Q: What is the starting design, and how does it sit on its target?

A: It is a 112-residue nanobody against a prophage transcriptional regulator from Betaproteobacteria. Every structure and effect described here comes from computer prediction rather than measurement.

Q: The target sequence is: MPHDEYVLVPRLAVKASAGNGKLVWQVDEKGQRQAFRKAWLERLGMKPEYAATIVADGMSMAPRIEDGDSLVVNYKEHTIASGKVYVFTFAYELFIKRLYRGTDAVRVVSDNPDKSRYPDWQIPAERLNDLTVIARVVAVSGAI

The nanobody, numbered sequentially rather than by an antibody scheme, is: EVQLVESGGGLVQAGGSLRLSCVASGITFDLNLMAWYRQPPGNERDWVATIIGDSISYADSVKGRFTVSRDNAKNTLYLQMNSLEPEDTATYYCWDIRRQIWGQGTLVTVSS

Predicted complex (target, then binder):
């Protein structure tokens, strides 16, 4: 069997800090891992060691991302490219949303077409220092 | 279950004031990322104000007349509405942006 075909991808863990309530994140080296082909991760445009997984919560990014889906993320990619999906924190809250970088704001978009329930909103320029991009979402898997 | 319940709506004459409340209940909440919206009769839901931590943004149509405040100890968000105009007639909703949860709304009617 060819060696080095697979990598075990760790879970991205997000926790509230006990001291100030801010969210902190880390790669969970000791927790559950998922196997992926290195070549597949490389075709997604990342080094395999930059890959992590996180579980989606809620239906705001449906239909492509549904509650409980496993997401493959690049946790070394922190620059917003408009139209991509990111894991980020803002105002001590964790989000998985599509981001659009404008001149004076970041527009936050839920992919669910029910815009009465999931309207777009913005992070104004004066609050961008409260925005921390953790990772870019590059793939999704889930039950059918 | 996490719920938002608005109250304080009613009938008021133009130029009058009302104070709306939005009480969060269920799982423990903070109110760091909230918004007020309103839906005039027969129209789409309109943005009123967004609360991000200590920063509050208002729609141009309500600036100077409406003030948002909150009491995190009571899990309550407030909307103080002054100098009300008939165009302010709407059902007012609070929105927890993080959790994508809406209240059921409270009706405000401003008569001339």

Which residues meet?

A: The nanobody's L33, in CDR1, rests on target strand residues F90, F95 and W121. In CDR2, I52 touches F90, and both I52 and S55 meet R127 on a target helix. CDR3 sets W95 and I97 against W121, R98 against E93, and Q100 against Y118. Framework residue W102 lies on the target loop carrying R117 and P119.

Q: The first step is R98L. The nanobody's R98 packs against target E93 and forms a salt bridge with it. What happens?

A: The mutation is predicted to weaken binding, and no reliable pose emerges. The lost charge pair or leucine's branched shape could be responsible. The starting design stays.

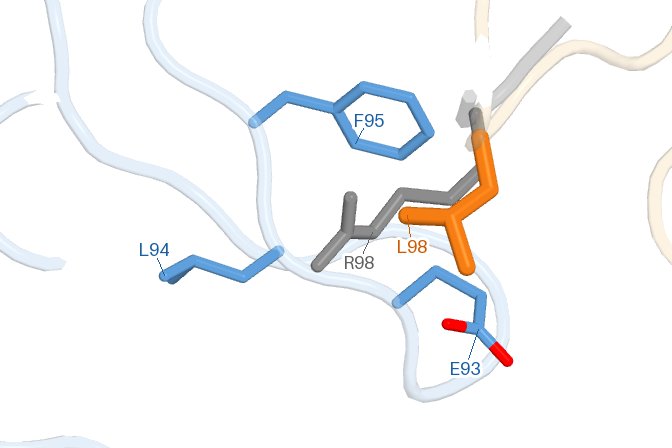
R98L beside target E93, L94 and F95, with the old side chain gray, the new one orange and target residues blue. In every panel, a dashed line is a polar contact in that particular model; the description keeps to bonds found in a majority of the models.

Q: What about S57Y in CDR2, where the serine has no consistent contact with the target?

A: This is predicted to strengthen binding greatly, and it becomes the best design so far. Y57 packs on target P124 and hydrogen bonds to E126, probably spanning a gap too wide for serine. The nanobody's I52 also gains P124, while Q100 loses Y118.

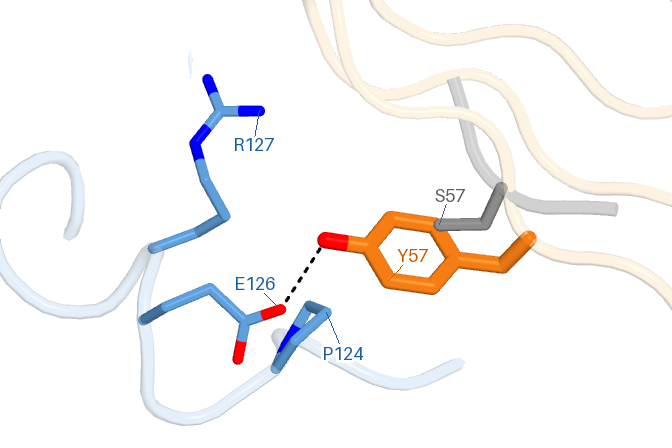
S57Y with target P124, E126 and R127.

Q: With Y57 in place, what does R98L do, again replacing the salt bridge to target E93?

A: It is predicted to be very harmful and is dropped. Once more the pose is uncertain, so the tyrosine apparently cannot compensate.

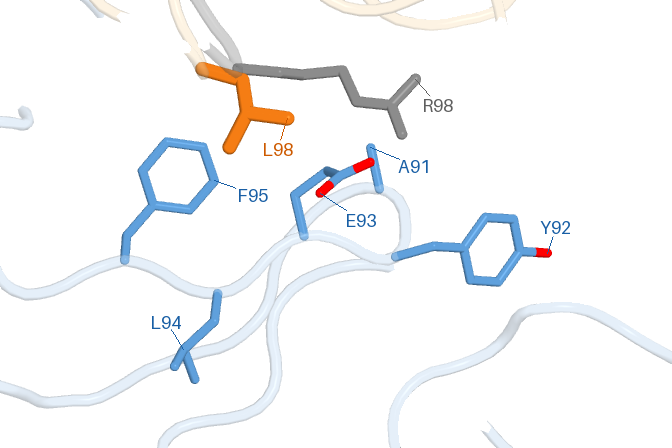
R98L beside the target stretch from A91 to F95.

Q: Next is I52M in CDR2. The isoleucine touches target F90, P124 and R127, with a backbone hydrogen bond to R127.

A: Binding is predicted to improve, so M52 joins Y57 in the best design so far. Methionine keeps F90, P124 and the hydrogen bond, and trades packing on R127 for W121. Its longer, flexible chain may fit this hydrophobic patch more closely. The nanobody's Q100 also picks up S60 and Y118.

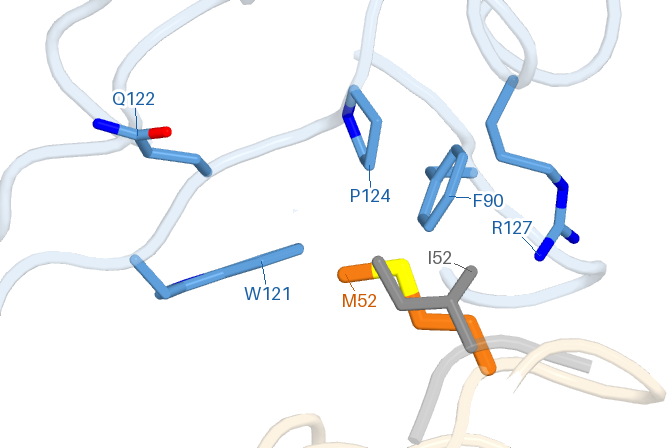
I52M among target F90, W121, Q122, P124 and R127.

Q: In CDR1, N32 only grazes target Y92. How does N32D fare?

A: It is predicted to impair binding and is not kept. D32 makes no lasting contact. The nanobody's R98 loses its salt bridge and gains a hydrogen bond to the backbone of target A91, while Q100 loses both partners. The added negative charge may disturb the arrangement around the acidic E93.

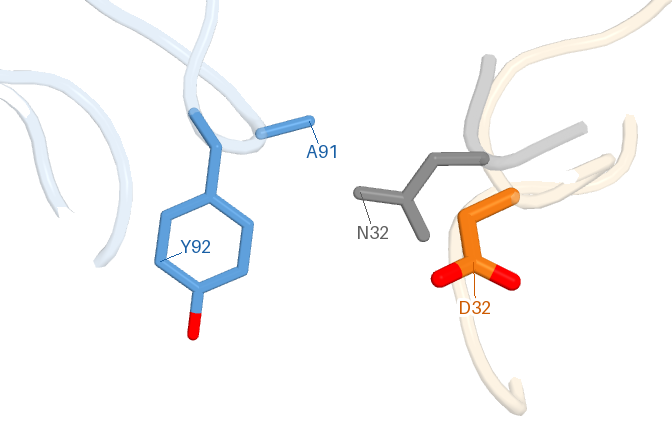
N32D near target A91 and Y92.

Q: What does Y57N do, given that the tyrosine packs on target P124 and hydrogen bonds to E126?

A: It is predicted to weaken binding sharply, so Y57 stays. Asparagine only brushes those residues, and the nanobody's Q100 loses its contacts. Although asparagine can form hydrogen bonds, it seems too short here.

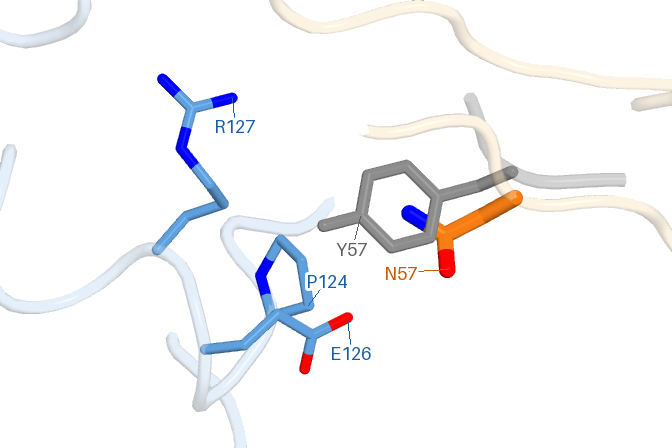
Y57N with target P124, E126 and R127.

Q: The nanobody's W95, in CDR3, lies against target P119 and W121. What follows from W95V?

A: Severe harm to binding is predicted, with no dependable pose, and W95 is retained. Valine probably cannot replace the broad ring surface that tryptophan offers a proline and another tryptophan.

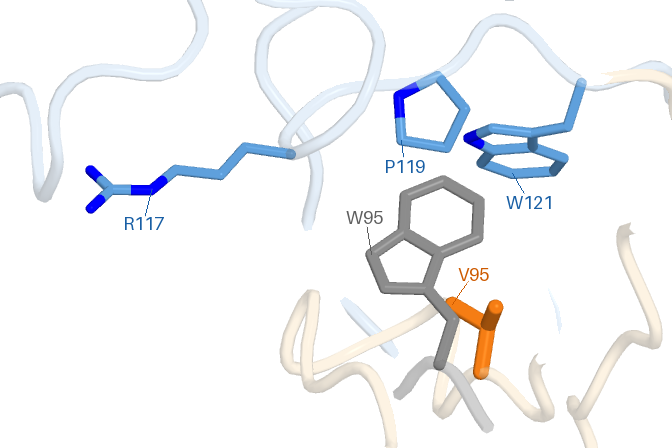
W95V facing target R117, P119 and W121.

Q: And S55D in CDR2, where serine now makes only glancing contact with target R127?

A: Predicted binding is essentially unchanged, and the mutation is not adopted. D55 does form a salt bridge with R127, but the cost of shedding water from both charges may cancel the gain.

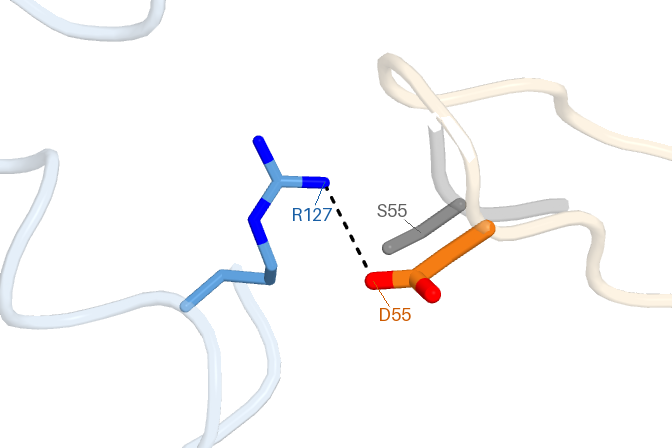
S55D next to target R127.

Q: How about L33T in CDR1? The leucine currently packs on target F90 and F95.

A: This is predicted to impair binding badly, so L33 remains. No trustworthy pose is found. Threonine is shorter and polar, which likely makes it a poor partner for two phenylalanine rings.

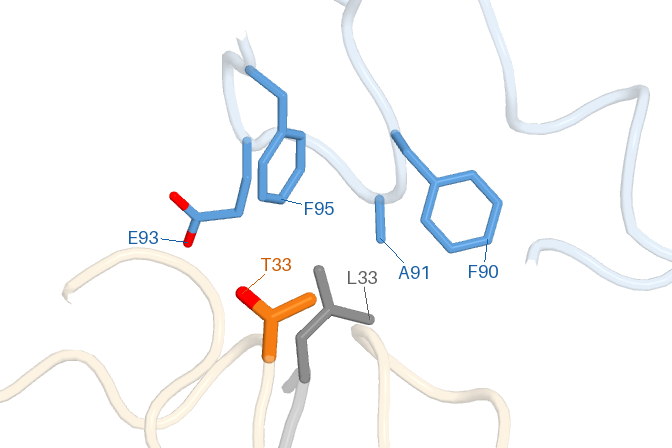
L33T with target F90, A91, E93 and F95.

Q: Suppose Y57I replaces the tyrosine that contacts target P124 and E126.

A: That is predicted to weaken binding, and it is set aside. I57 has no stable contact, although the nanobody's S55 now packs on R127. Hydrophobicity alone seems insufficient: like serine and asparagine, isoleucine lacks tyrosine's reach and ring.

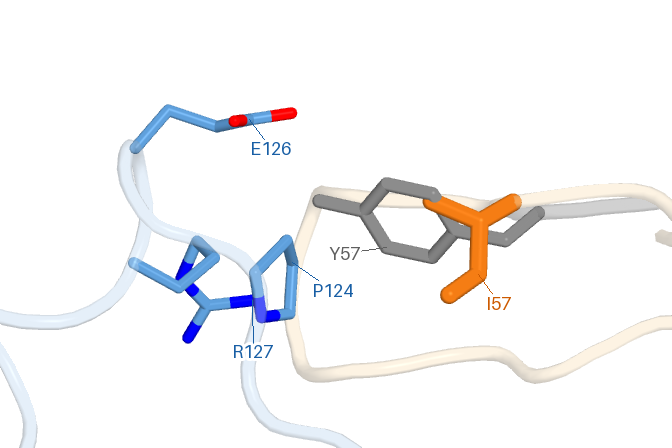
Y57I with target P124, E126 and R127.

Q: What does N32I do to the asparagine's faint contact with target Y92?

A: It is predicted to be harmless but no real help, so N32 stays. I32 merely skims A91 and Y92, probably burying little surface. The nanobody's S55 gains a hydrogen bond to R127 without evident benefit.

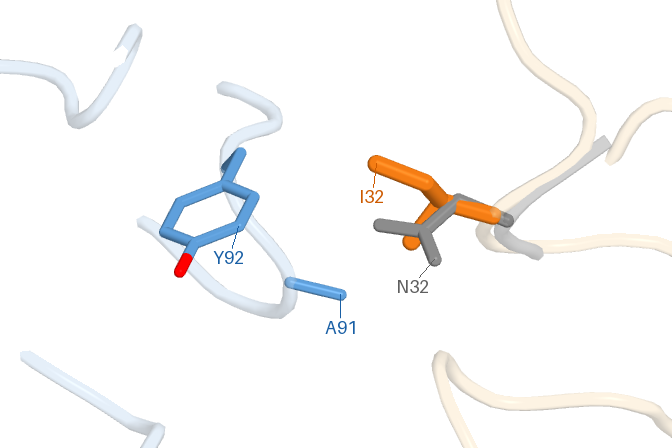
N32I near target A91 and Y92.

Q: And N32Y, at that same light contact with Y92?

A: Binding is predicted to stay about level, and the mutation is not carried forward. Y32 does pack on the target loop at A91 and Y92. The contacts do not explain why this brings no gain.

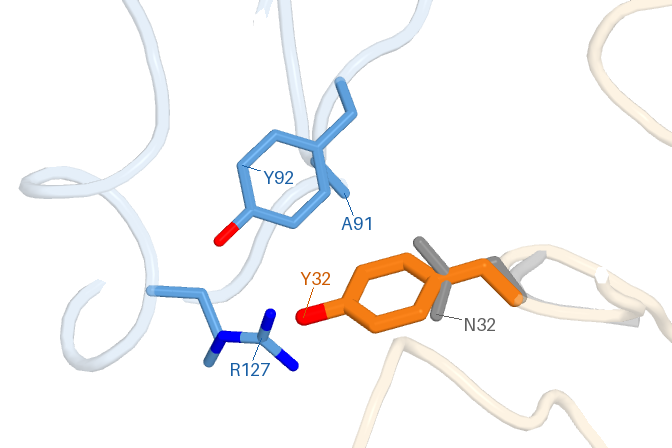
N32Y with target A91, Y92 and R127.

Q: In CDR3, I97 rests on target W121. What comes of I97D?

A: It is predicted to be highly harmful and is discarded. The pose becomes unreliable, plausibly because a carboxylate gives up water poorly and cannot replace isoleucine's nonpolar packing.

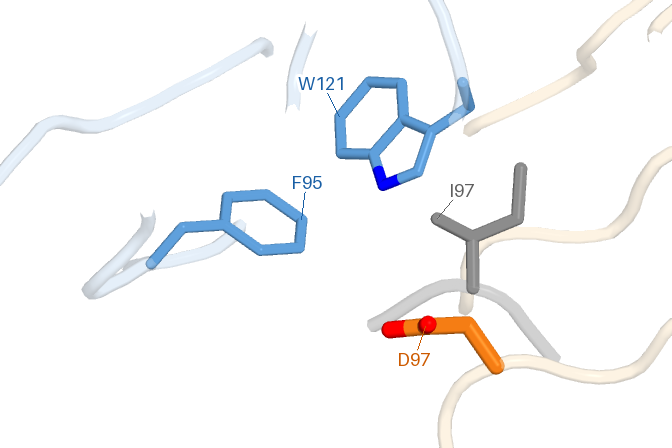
I97D beside target F95 and W121.

Q: What about I97K, at the same contact with W121?

A: This too is predicted to weaken binding greatly, leaving no convincing pose, so I97 stays. Lysine can interact favorably with aromatic rings, but the result with both charges suggests that this site prefers a nonpolar side chain.

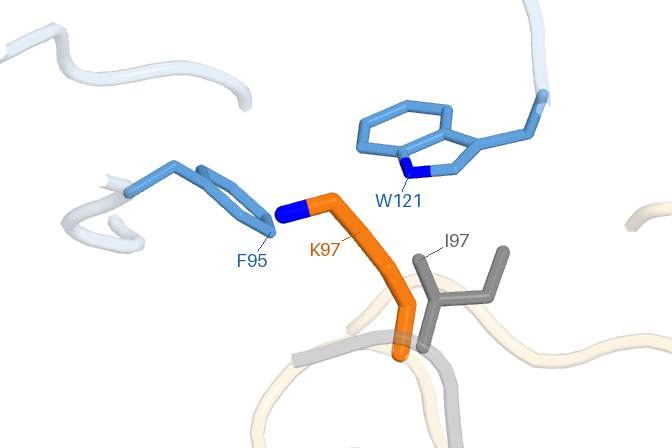
I97K, laid onto the earlier design's pose, beside target F95 and W121.

Q: Now take R98A. The arginine packs on target E93 and F95 and forms a salt bridge with E93.

A: The mutation is predicted to be helpful and is kept. A98 still touches both residues, and the nanobody's neighboring R99 takes over the salt bridge. A small side chain may leave room for that handover. Since alanine is also uncharged, leucine's trouble more likely lies in its bulk or shape.

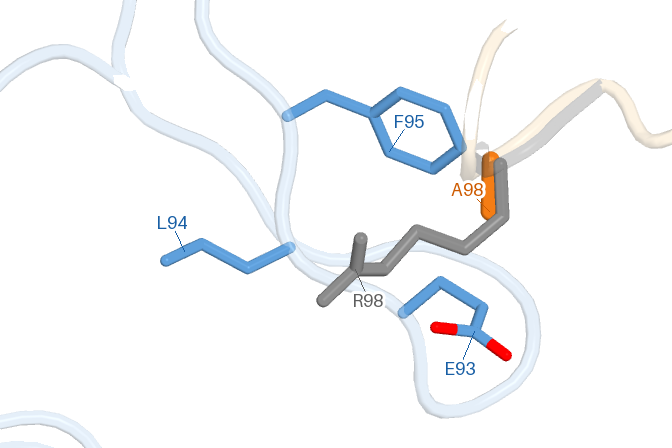
R98A with target E93, L94 and F95.

Q: Which design is best overall?

A: The one carrying I52M/S57Y/R98A, which has a confidently modelled interface and is predicted to bind far better than the start.

Its sequence is: EVQLVESGGGLVQAGGSLRLSCVASGITFDLNLMAWYRQPPGNERDWVATIMGDSIYYADSVKGRFTVSRDNAKNTLYLQMNSLEPEDTATYYCWDIARQIWGQGTLVTVSS

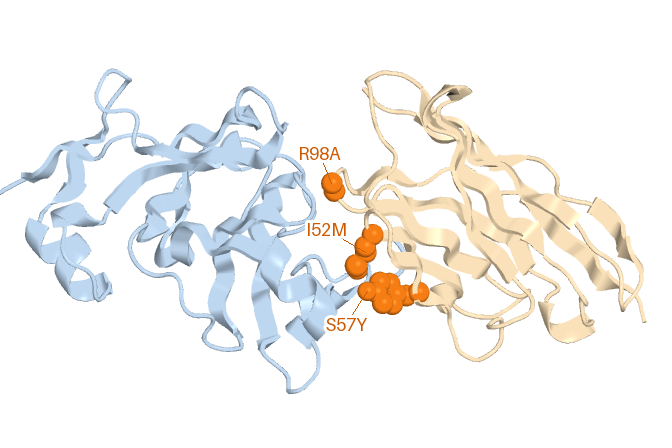
The final complex, with the target pale blue, the nanobody pale orange and the side chains at 52, 57 and 98 as orange spheres.

Q: What does this target want from a binder?

A: The predictions favor nonpolar cover for the target's F90, F95, P119 and W121. The nanobody supplies it with leucine at 33, flexible methionine at 52, a broad tryptophan at 95 and isoleucine at 97. They also favor tyrosine at 57, long enough to pack on target P124 and hydrogen bond to E126, and a small alanine at 98, with R99 pairing with target E93. Framework residues Y37, R45 and W102 meet the target loop from S116 to P119, though their importance is untested.

The changes to avoid are a small polar residue at 33, shrinking 57 or 95, either charge at 97, leucine at 98 and aspartate at 32. Extra packing at 32 or a salt bridge from 55 brings no predicted gain, so a new contact does not by itself make a better design.